User: The target is a ribonuclease P protein component from Sphingobacteriaceae: MNTFHKEERLCSRKYLDLLFKNGSSFLLYPFRISYLFVPEAAAFPAQIVINVAKKRYKRAVDRNLLKRRTREVYRLHKQEFLYQHLAQPDRQLLLAVQFVGKQKYAFPFLEKKLCAALKKLTTSLEDVQGS
The starting nanobody is: QVKLQESGGGLVQPGGSLRLSCASSVPVSSLNSIGWYRQAPGKQRELVAGILLLEYLTYADSVKGRFTISRDDAKNTVFLQMNSLTTEDTAVYYCNALVKNDLRYRSYWGQGTQVTVSS
How does it sit?

Reply: All structures and outcomes here are model predictions, plausible but untested by experiment. Numbering runs sequentially along each chain, with no antibody scheme.

The nanobody covers the target strand around Phe37 and the adjoining loop. Its CDR3 residues Leu98, Leu103 and Tyr105 lie against the target's aromatic Phe26, Tyr35 and Phe37, while its Ser33, Leu47 and Leu52 gather around target Pro39.

User: Would N32G hurt how this binder sticks to the target?

Reply: Yes, it's predicted to hurt badly. In CDR1, Asn32 hydrogen-bonds to the backbone of target Phe37. Glycine has no side chain and may also loosen the loop, which could explain why no reliable binding arrangement emerges.

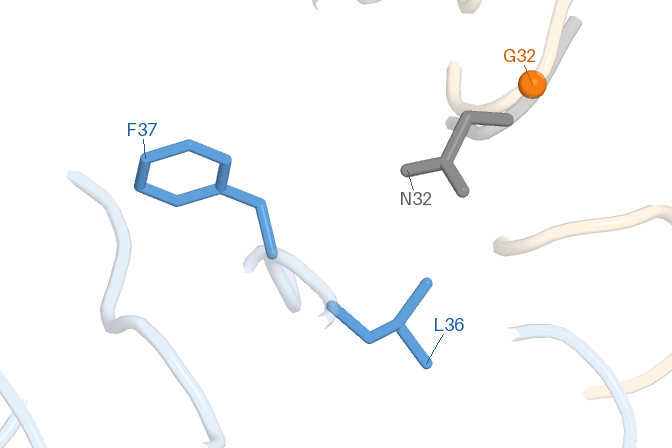
N32G, with the old side chain in gray, the new residue in orange, and target Leu36 and Phe37 in blue. These views use one predicted model apiece and draw its polar contacts as dashes; a bond that most other predictions lack is treated as absent in the text.

User: For G50N+L53F, which way does binding move?

Reply: Sharply downward, in the prediction. In CDR2, Gly50 grazes target Pro39 and Leu53 rests on target Asn22. Both changes add bulk, so crowding is possible, but the candidate cannot be placed with confidence and neither change can be singled out.

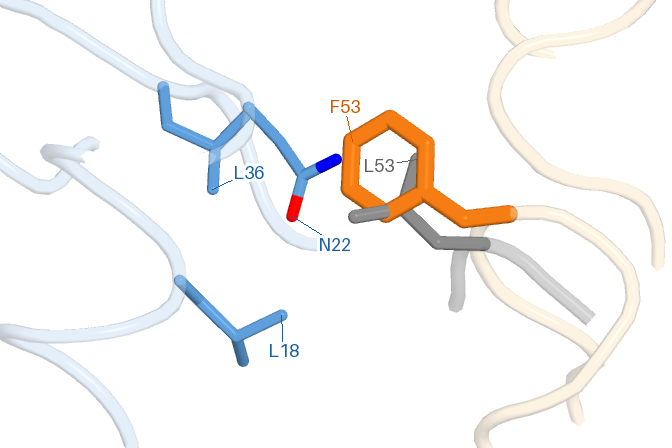
L53F beside target Leu18, Asn22 and Leu36.

User: Any binding penalty from L52N+L103K?

Reply: Yes, a large predicted penalty. Binder Leu52 covers target Val38 and Pro39, while Leu103 meets target Phe26 and bonds through its backbone to Tyr35. Polar replacements probably suit these greasy surfaces poorly, though the candidate's placement is uncertain.

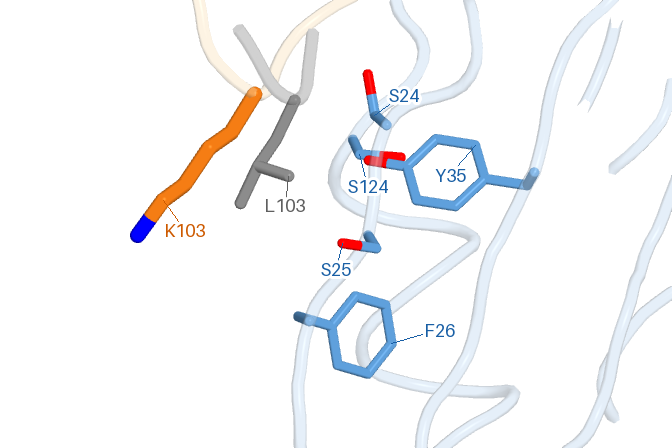
L103K near target Ser25, Phe26 and Tyr35.

User: Would N96D hurt binding?

Reply: No, it should help, actually. In CDR3, Asn96 hydrogen-bonds to target Arg91. Aspartate keeps the shape and adds a negative charge, making that contact a salt bridge. Backbone bonds also appear from binder Tyr105 and Ser107 to target Ser124 and Asp127, respectively. This candidate becomes the template, the design on which changes are made.

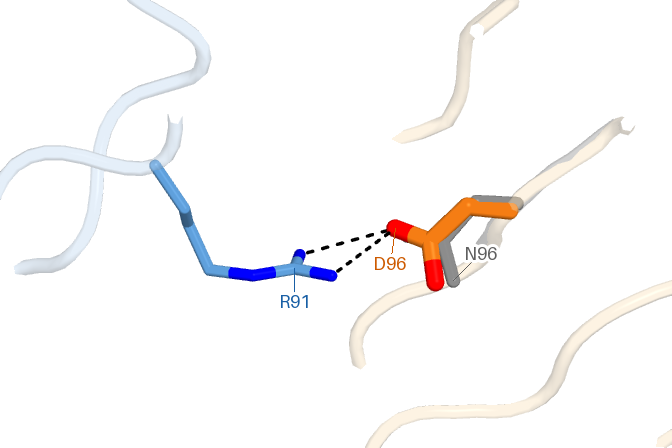
N96D beside target Arg91.

User: In which direction does G50Y+Y56W take binding?

Reply: Downward: predicted binding deteriorates greatly. The binder's Gly50 sits at the edge of target Pro39, and its Tyr56 leans on the target helix at Lys14 and Leu18. The added bulk may not fit, but there is no trustworthy pose to confirm that.

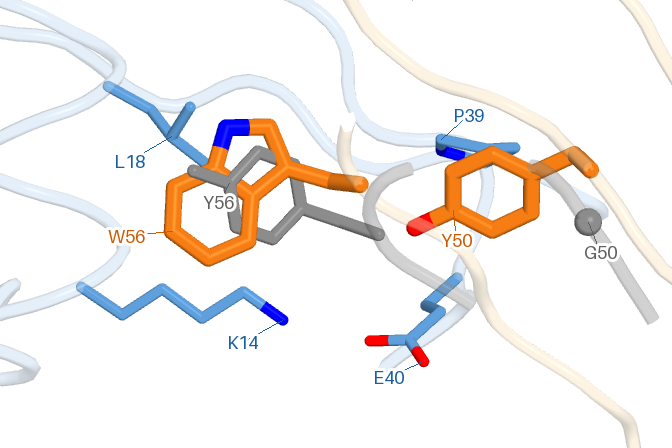
G50Y+Y56W with target Lys14, Leu18, Pro39 and Glu40.

User: Is there a penalty for L98E+Y105I?

Reply: Yes, a heavy one is expected. Binder Leu98 contacts target Phe37, Arg91 and Val128. Binder Tyr105 spreads across target Tyr35, Phe37, Leu125 and Val128 and hydrogen-bonds to Phe37's backbone. Adding charge and removing the ring plausibly disrupts this largely hydrophobic cluster, although the new contacts cannot be reliably modelled.

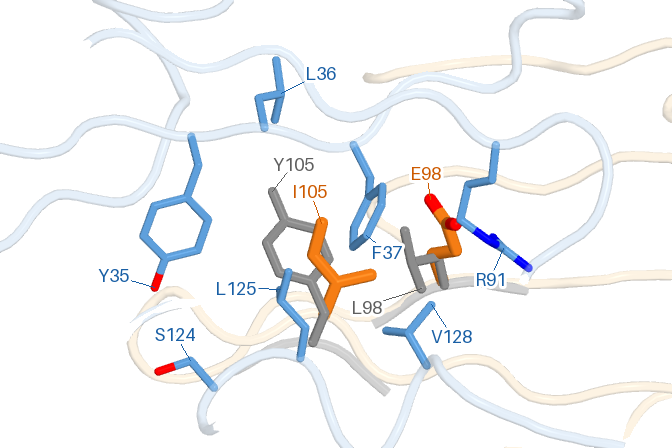
L98E+Y105I laid onto the template's pose, near target Tyr35, Phe37, Arg91 and Val128.

User: Would E55R+D102G weaken the binder's hold?

Reply: No, it's predicted to strengthen it. In CDR2, Glu55 has no lasting contact, while arginine brushes target Leu18 and Asn22. In CDR3, Gly102 keeps aspartate's backbone bond to target Ser24. Binder Arg104 regains a salt bridge to target Glu126, though the binder's Leu98 and Tyr105 lose some packing. Shedding negative charge may help, but the contributions cannot be separated. Both changes join the template.

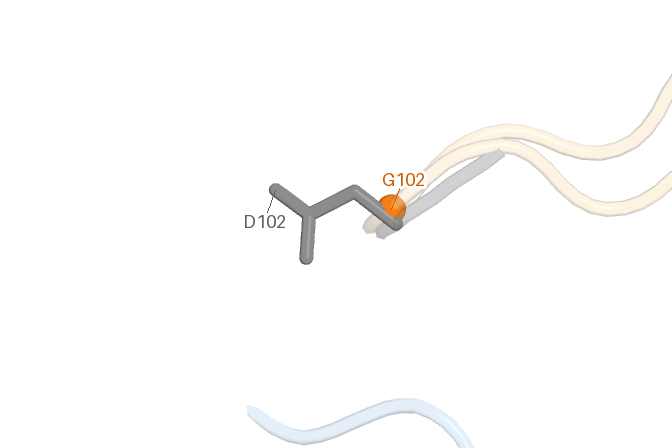
D102G, with no target residue close enough to draw.

User: For L54G+V99T, what is the direction of any shift?

Reply: Upward: computed binding improves. Neither CDR2 position 54 nor CDR3 position 99 steadily touches the target, before or after. Binder Ser107 gains a hydrogen bond to the backbone of target Asp127, so the effect may be indirect, through loop shape. The template takes both changes.

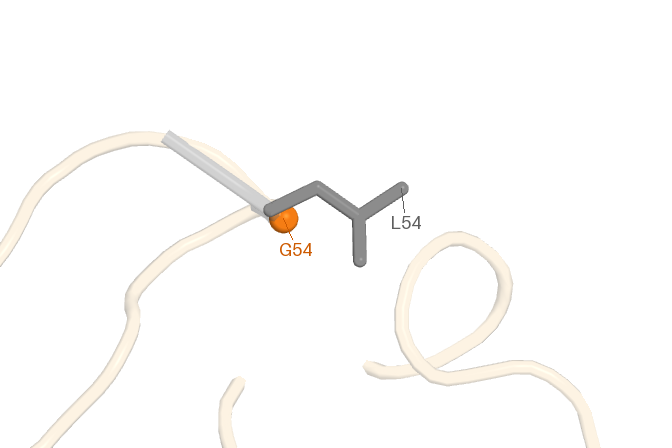
L54G, with no target residue within drawing range.

User: Any binding cost from L52I+L103F?

Reply: Yes, a steep predicted cost. Binder Ile52 keeps leucine's contacts with target Val38 and Pro39, but Phe103 leaves target Ser25 and Phe26 to lie on Tyr35, losing the backbone bond there. The binder's Leu47 and Thr58 also lose hydrogen bonds. The ring may shift the fit, though isoleucine could contribute.

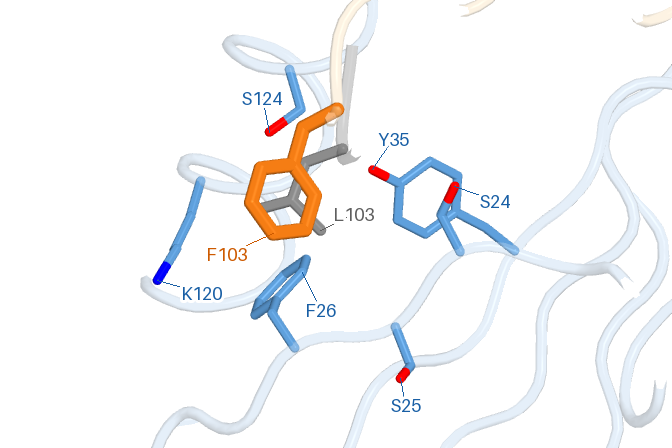
L103F near target Ser25, Phe26 and Tyr35.

User: Would L103K alone hurt?

Reply: Yes, it's predicted to hurt greatly. Lysine keeps the contacts with target Phe26 and Tyr35, and trades packing on Ser25 for a hydrogen bond to its backbone. Binder Ser107, however, loses its side-chain bonds to target Asp127 and Gln129. A charge is probably costly beside these aromatic residues, even with a new bond.

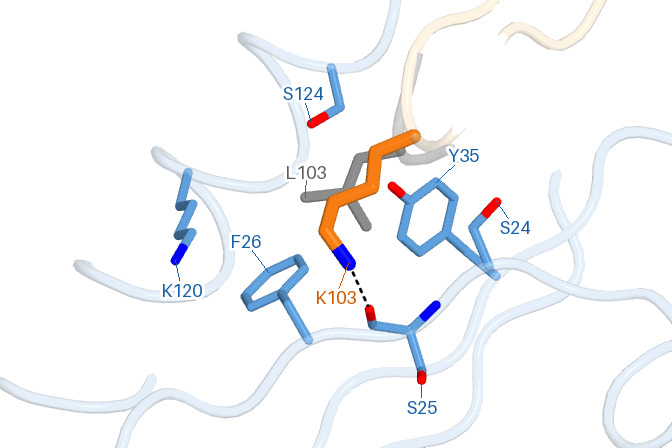
L103K with target Ser25, Phe26, Tyr35 and Lys120.

User: Which way does R104H move binding?

Reply: No real movement is predicted. In CDR3, Arg104 forms salt bridges with target Glu126 and Asp127, whereas histidine only skims target Ser124. Those bridges apparently add little, perhaps because water competes for the charges. The template keeps arginine.

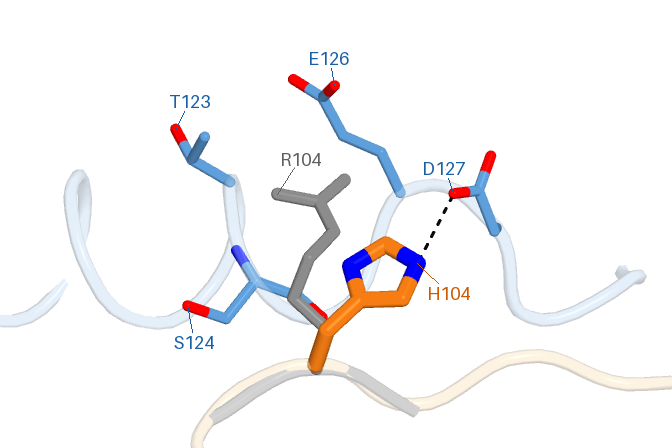
R104H near target Ser124, Glu126 and Asp127.

User: Does K100L+G102D carry a penalty?

Reply: Yes, a large one in the model. Binder Lys100 hydrogen-bonds to the backbone of target Asn22, which leucine's side chain cannot do; it merely grazes Ser24. Binder Asp102 loses glycine's bond to target Ser24, and Leu103 slips off target Phe26. Aspartate makes that same bond in the starting design, so its loss here probably depends on the surrounding changes.

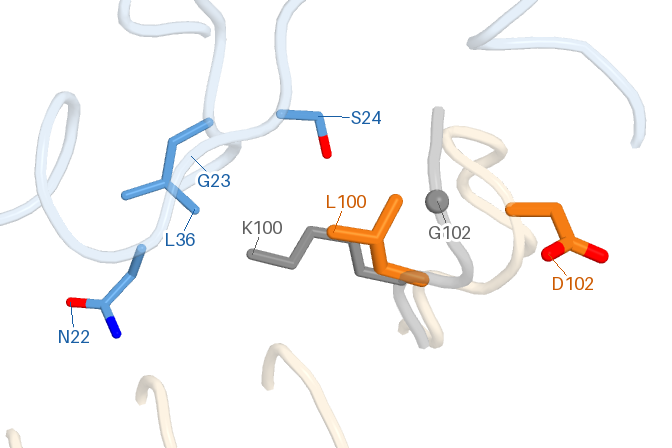
K100L+G102D beside target Asn22, Gly23 and Ser24.

User: Would L98F+S107T hurt how it sticks?

Reply: Yes, it's expected to hurt severely. Binder Phe98 retains target Phe37 and Arg91 but loses Val128. In CDR3, Thr107 gives up serine's bonds to target Asp127 and Gln129 and scarcely reaches Arg91. The binder's Asn32 and Lys100 lose their bonds too, suggesting that extra bulk at either changed position displaces the wider interface.

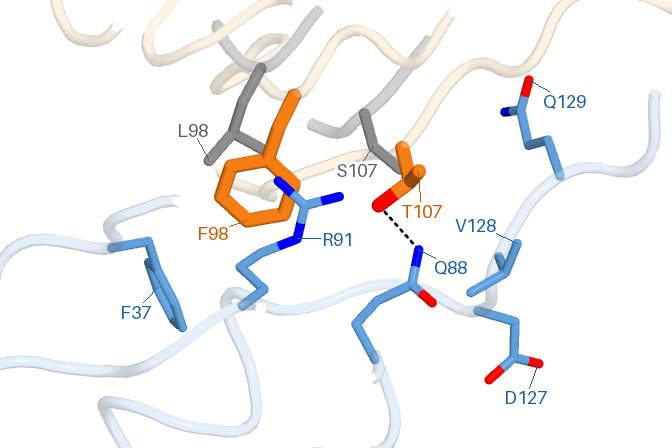
L98F+S107T with target Phe37, Arg91, Asp127 and Val128.

User: For N32L+D96N, does binding go up or down?

Reply: Down: predicted binding weakens. Binder Leu32 rests on target Leu36 in place of bonding to Phe37's backbone, and Asn96 reduces the salt bridge with target Arg91 to a hydrogen bond. Undoing N96D probably contributes, while leucine's own effect is unresolved.

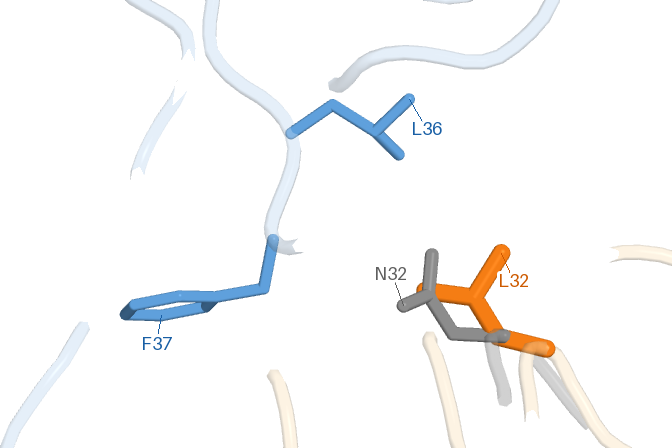
N32L beside target Leu36 and Phe37.

User: Any penalty from L52S+Y105T?

Reply: Yes, a major one is predicted. Binder Ser52 hardly reaches target Val38 and Pro39, which leucine covers. Binder Thr105 still touches target Phe37, but loses Tyr35, Leu125 and the bond to Phe37's backbone, and its own backbone pairing moves from target Ser124 to Glu126. Small polar side chains likely leave these hydrophobic surfaces poorly covered.

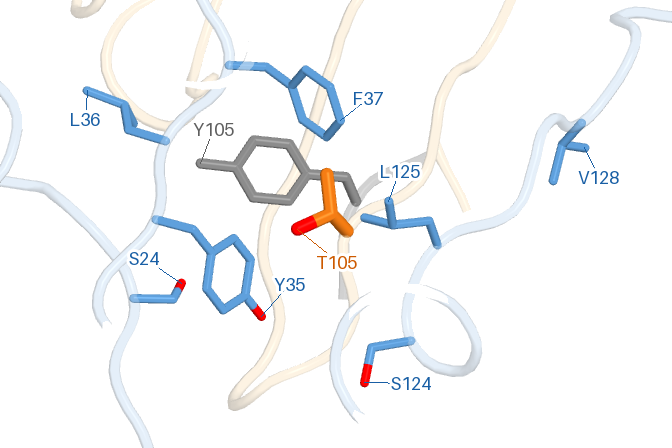
Y105T near target Tyr35, Phe37 and Leu125.

User: Would L53I+D96N harm binding?

Reply: Yes, it's predicted to. Binder Ile53 sits on target Asn22 as leucine does, while Asn96 again swaps the salt bridge to target Arg91 for a hydrogen bond. Binder Glu46 also comes near the like-charged target Asp90, and binder Tyr37 and Ser107 lose bonds. This fits a preference for Asp96, without ruling out an isoleucine effect.

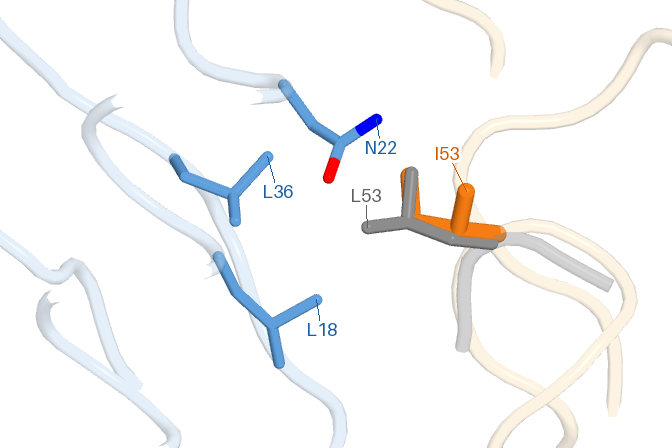
L53I with target Leu18, Asn22 and Leu36.

User: What direction does binding take with D96Y+S107F?

Reply: Steeply downward, as modelled. Binder Tyr96 loses the salt bridge to target Arg91 and only brushes Pro39. Binder Phe107 exchanges serine's side-chain bonds for packing on target Phe37, Arg91 and Asp127, and the backbone pairing shifts. The added packing apparently cannot offset the disrupted polar contacts.

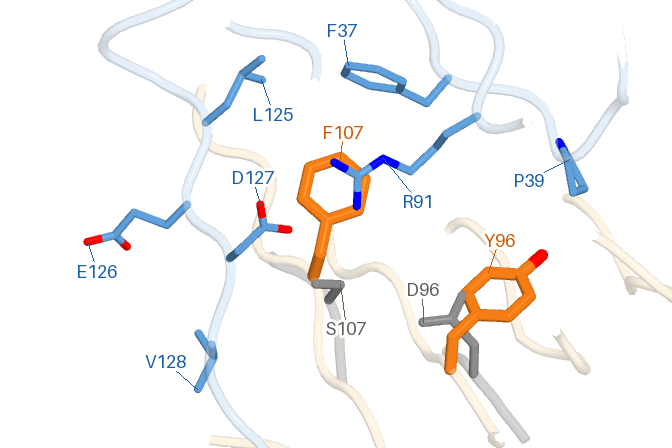
D96Y+S107F near target Phe37, Pro39, Arg91 and Asp127.

User: Any binding penalty from L103Y?

Reply: Yes, a predicted penalty. Tyrosine keeps the backbone bond to target Tyr35 but leaves Ser25 and Phe26 for Ser124, and binder Ser107 loses its side-chain bonds. The ring probably fits this spot less well than leucine.

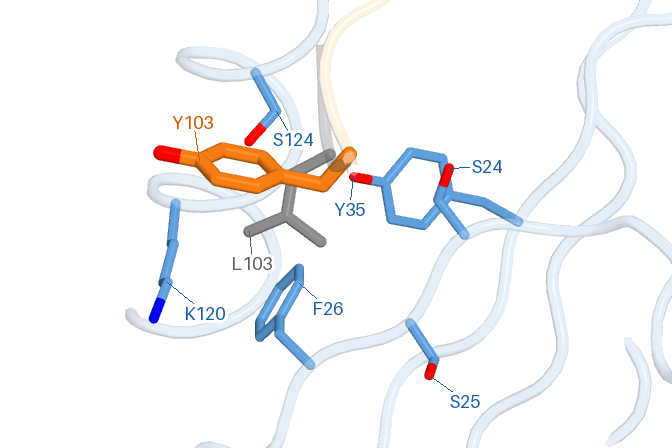
L103Y with target Ser25, Phe26, Tyr35 and Ser124.

User: Which design comes out best overall?

Reply: The template carrying L54G+E55R+N96D+V99T+D102G, with a confidently modelled interface and far better predicted binding than the start: QVKLQESGGGLVQPGGSLRLSCASSVPVSSLNSIGWYRQAPGKQRELVAGILLGRYLTYADSVKGRFTISRDDAKNTVFLQMNSLTTEDTAVYYCDALTKNGLRYRSYWGQGTQVTVSS

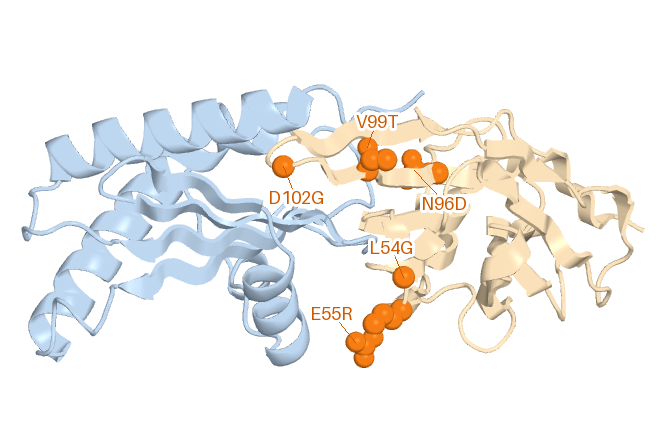
The final complex, with the target pale blue, the binder pale orange and side chains that differ from the start as orange spheres.

User: What does this target want from a binder?

Reply: Single changes give the clearest guidance. The predictions favor aspartate at binder position 96, facing target Arg91; leucine at 103, against target Ser25 and Phe26; and asparagine at 32, bonding to the backbone of target Phe37. Position 104 tolerates histidine despite losing its salt bridges.

Paired changes suggest, less firmly, keeping the binder's hydrophobic Leu52 over target Val38 and Pro39, and its Leu98 and aromatic Tyr105 around target Phe37. They also favor binder Lys100 and a small Ser107 for bonding to the target's backbone, along with Arg55 paired with Gly102, and Gly54 with Thr99.

The predictions disfavor glycine at binder position 32 and lysine or tyrosine at 103. More tentatively, they disfavor extra bulk at 50, 98 or 107, and small polar side chains at 52 or 105.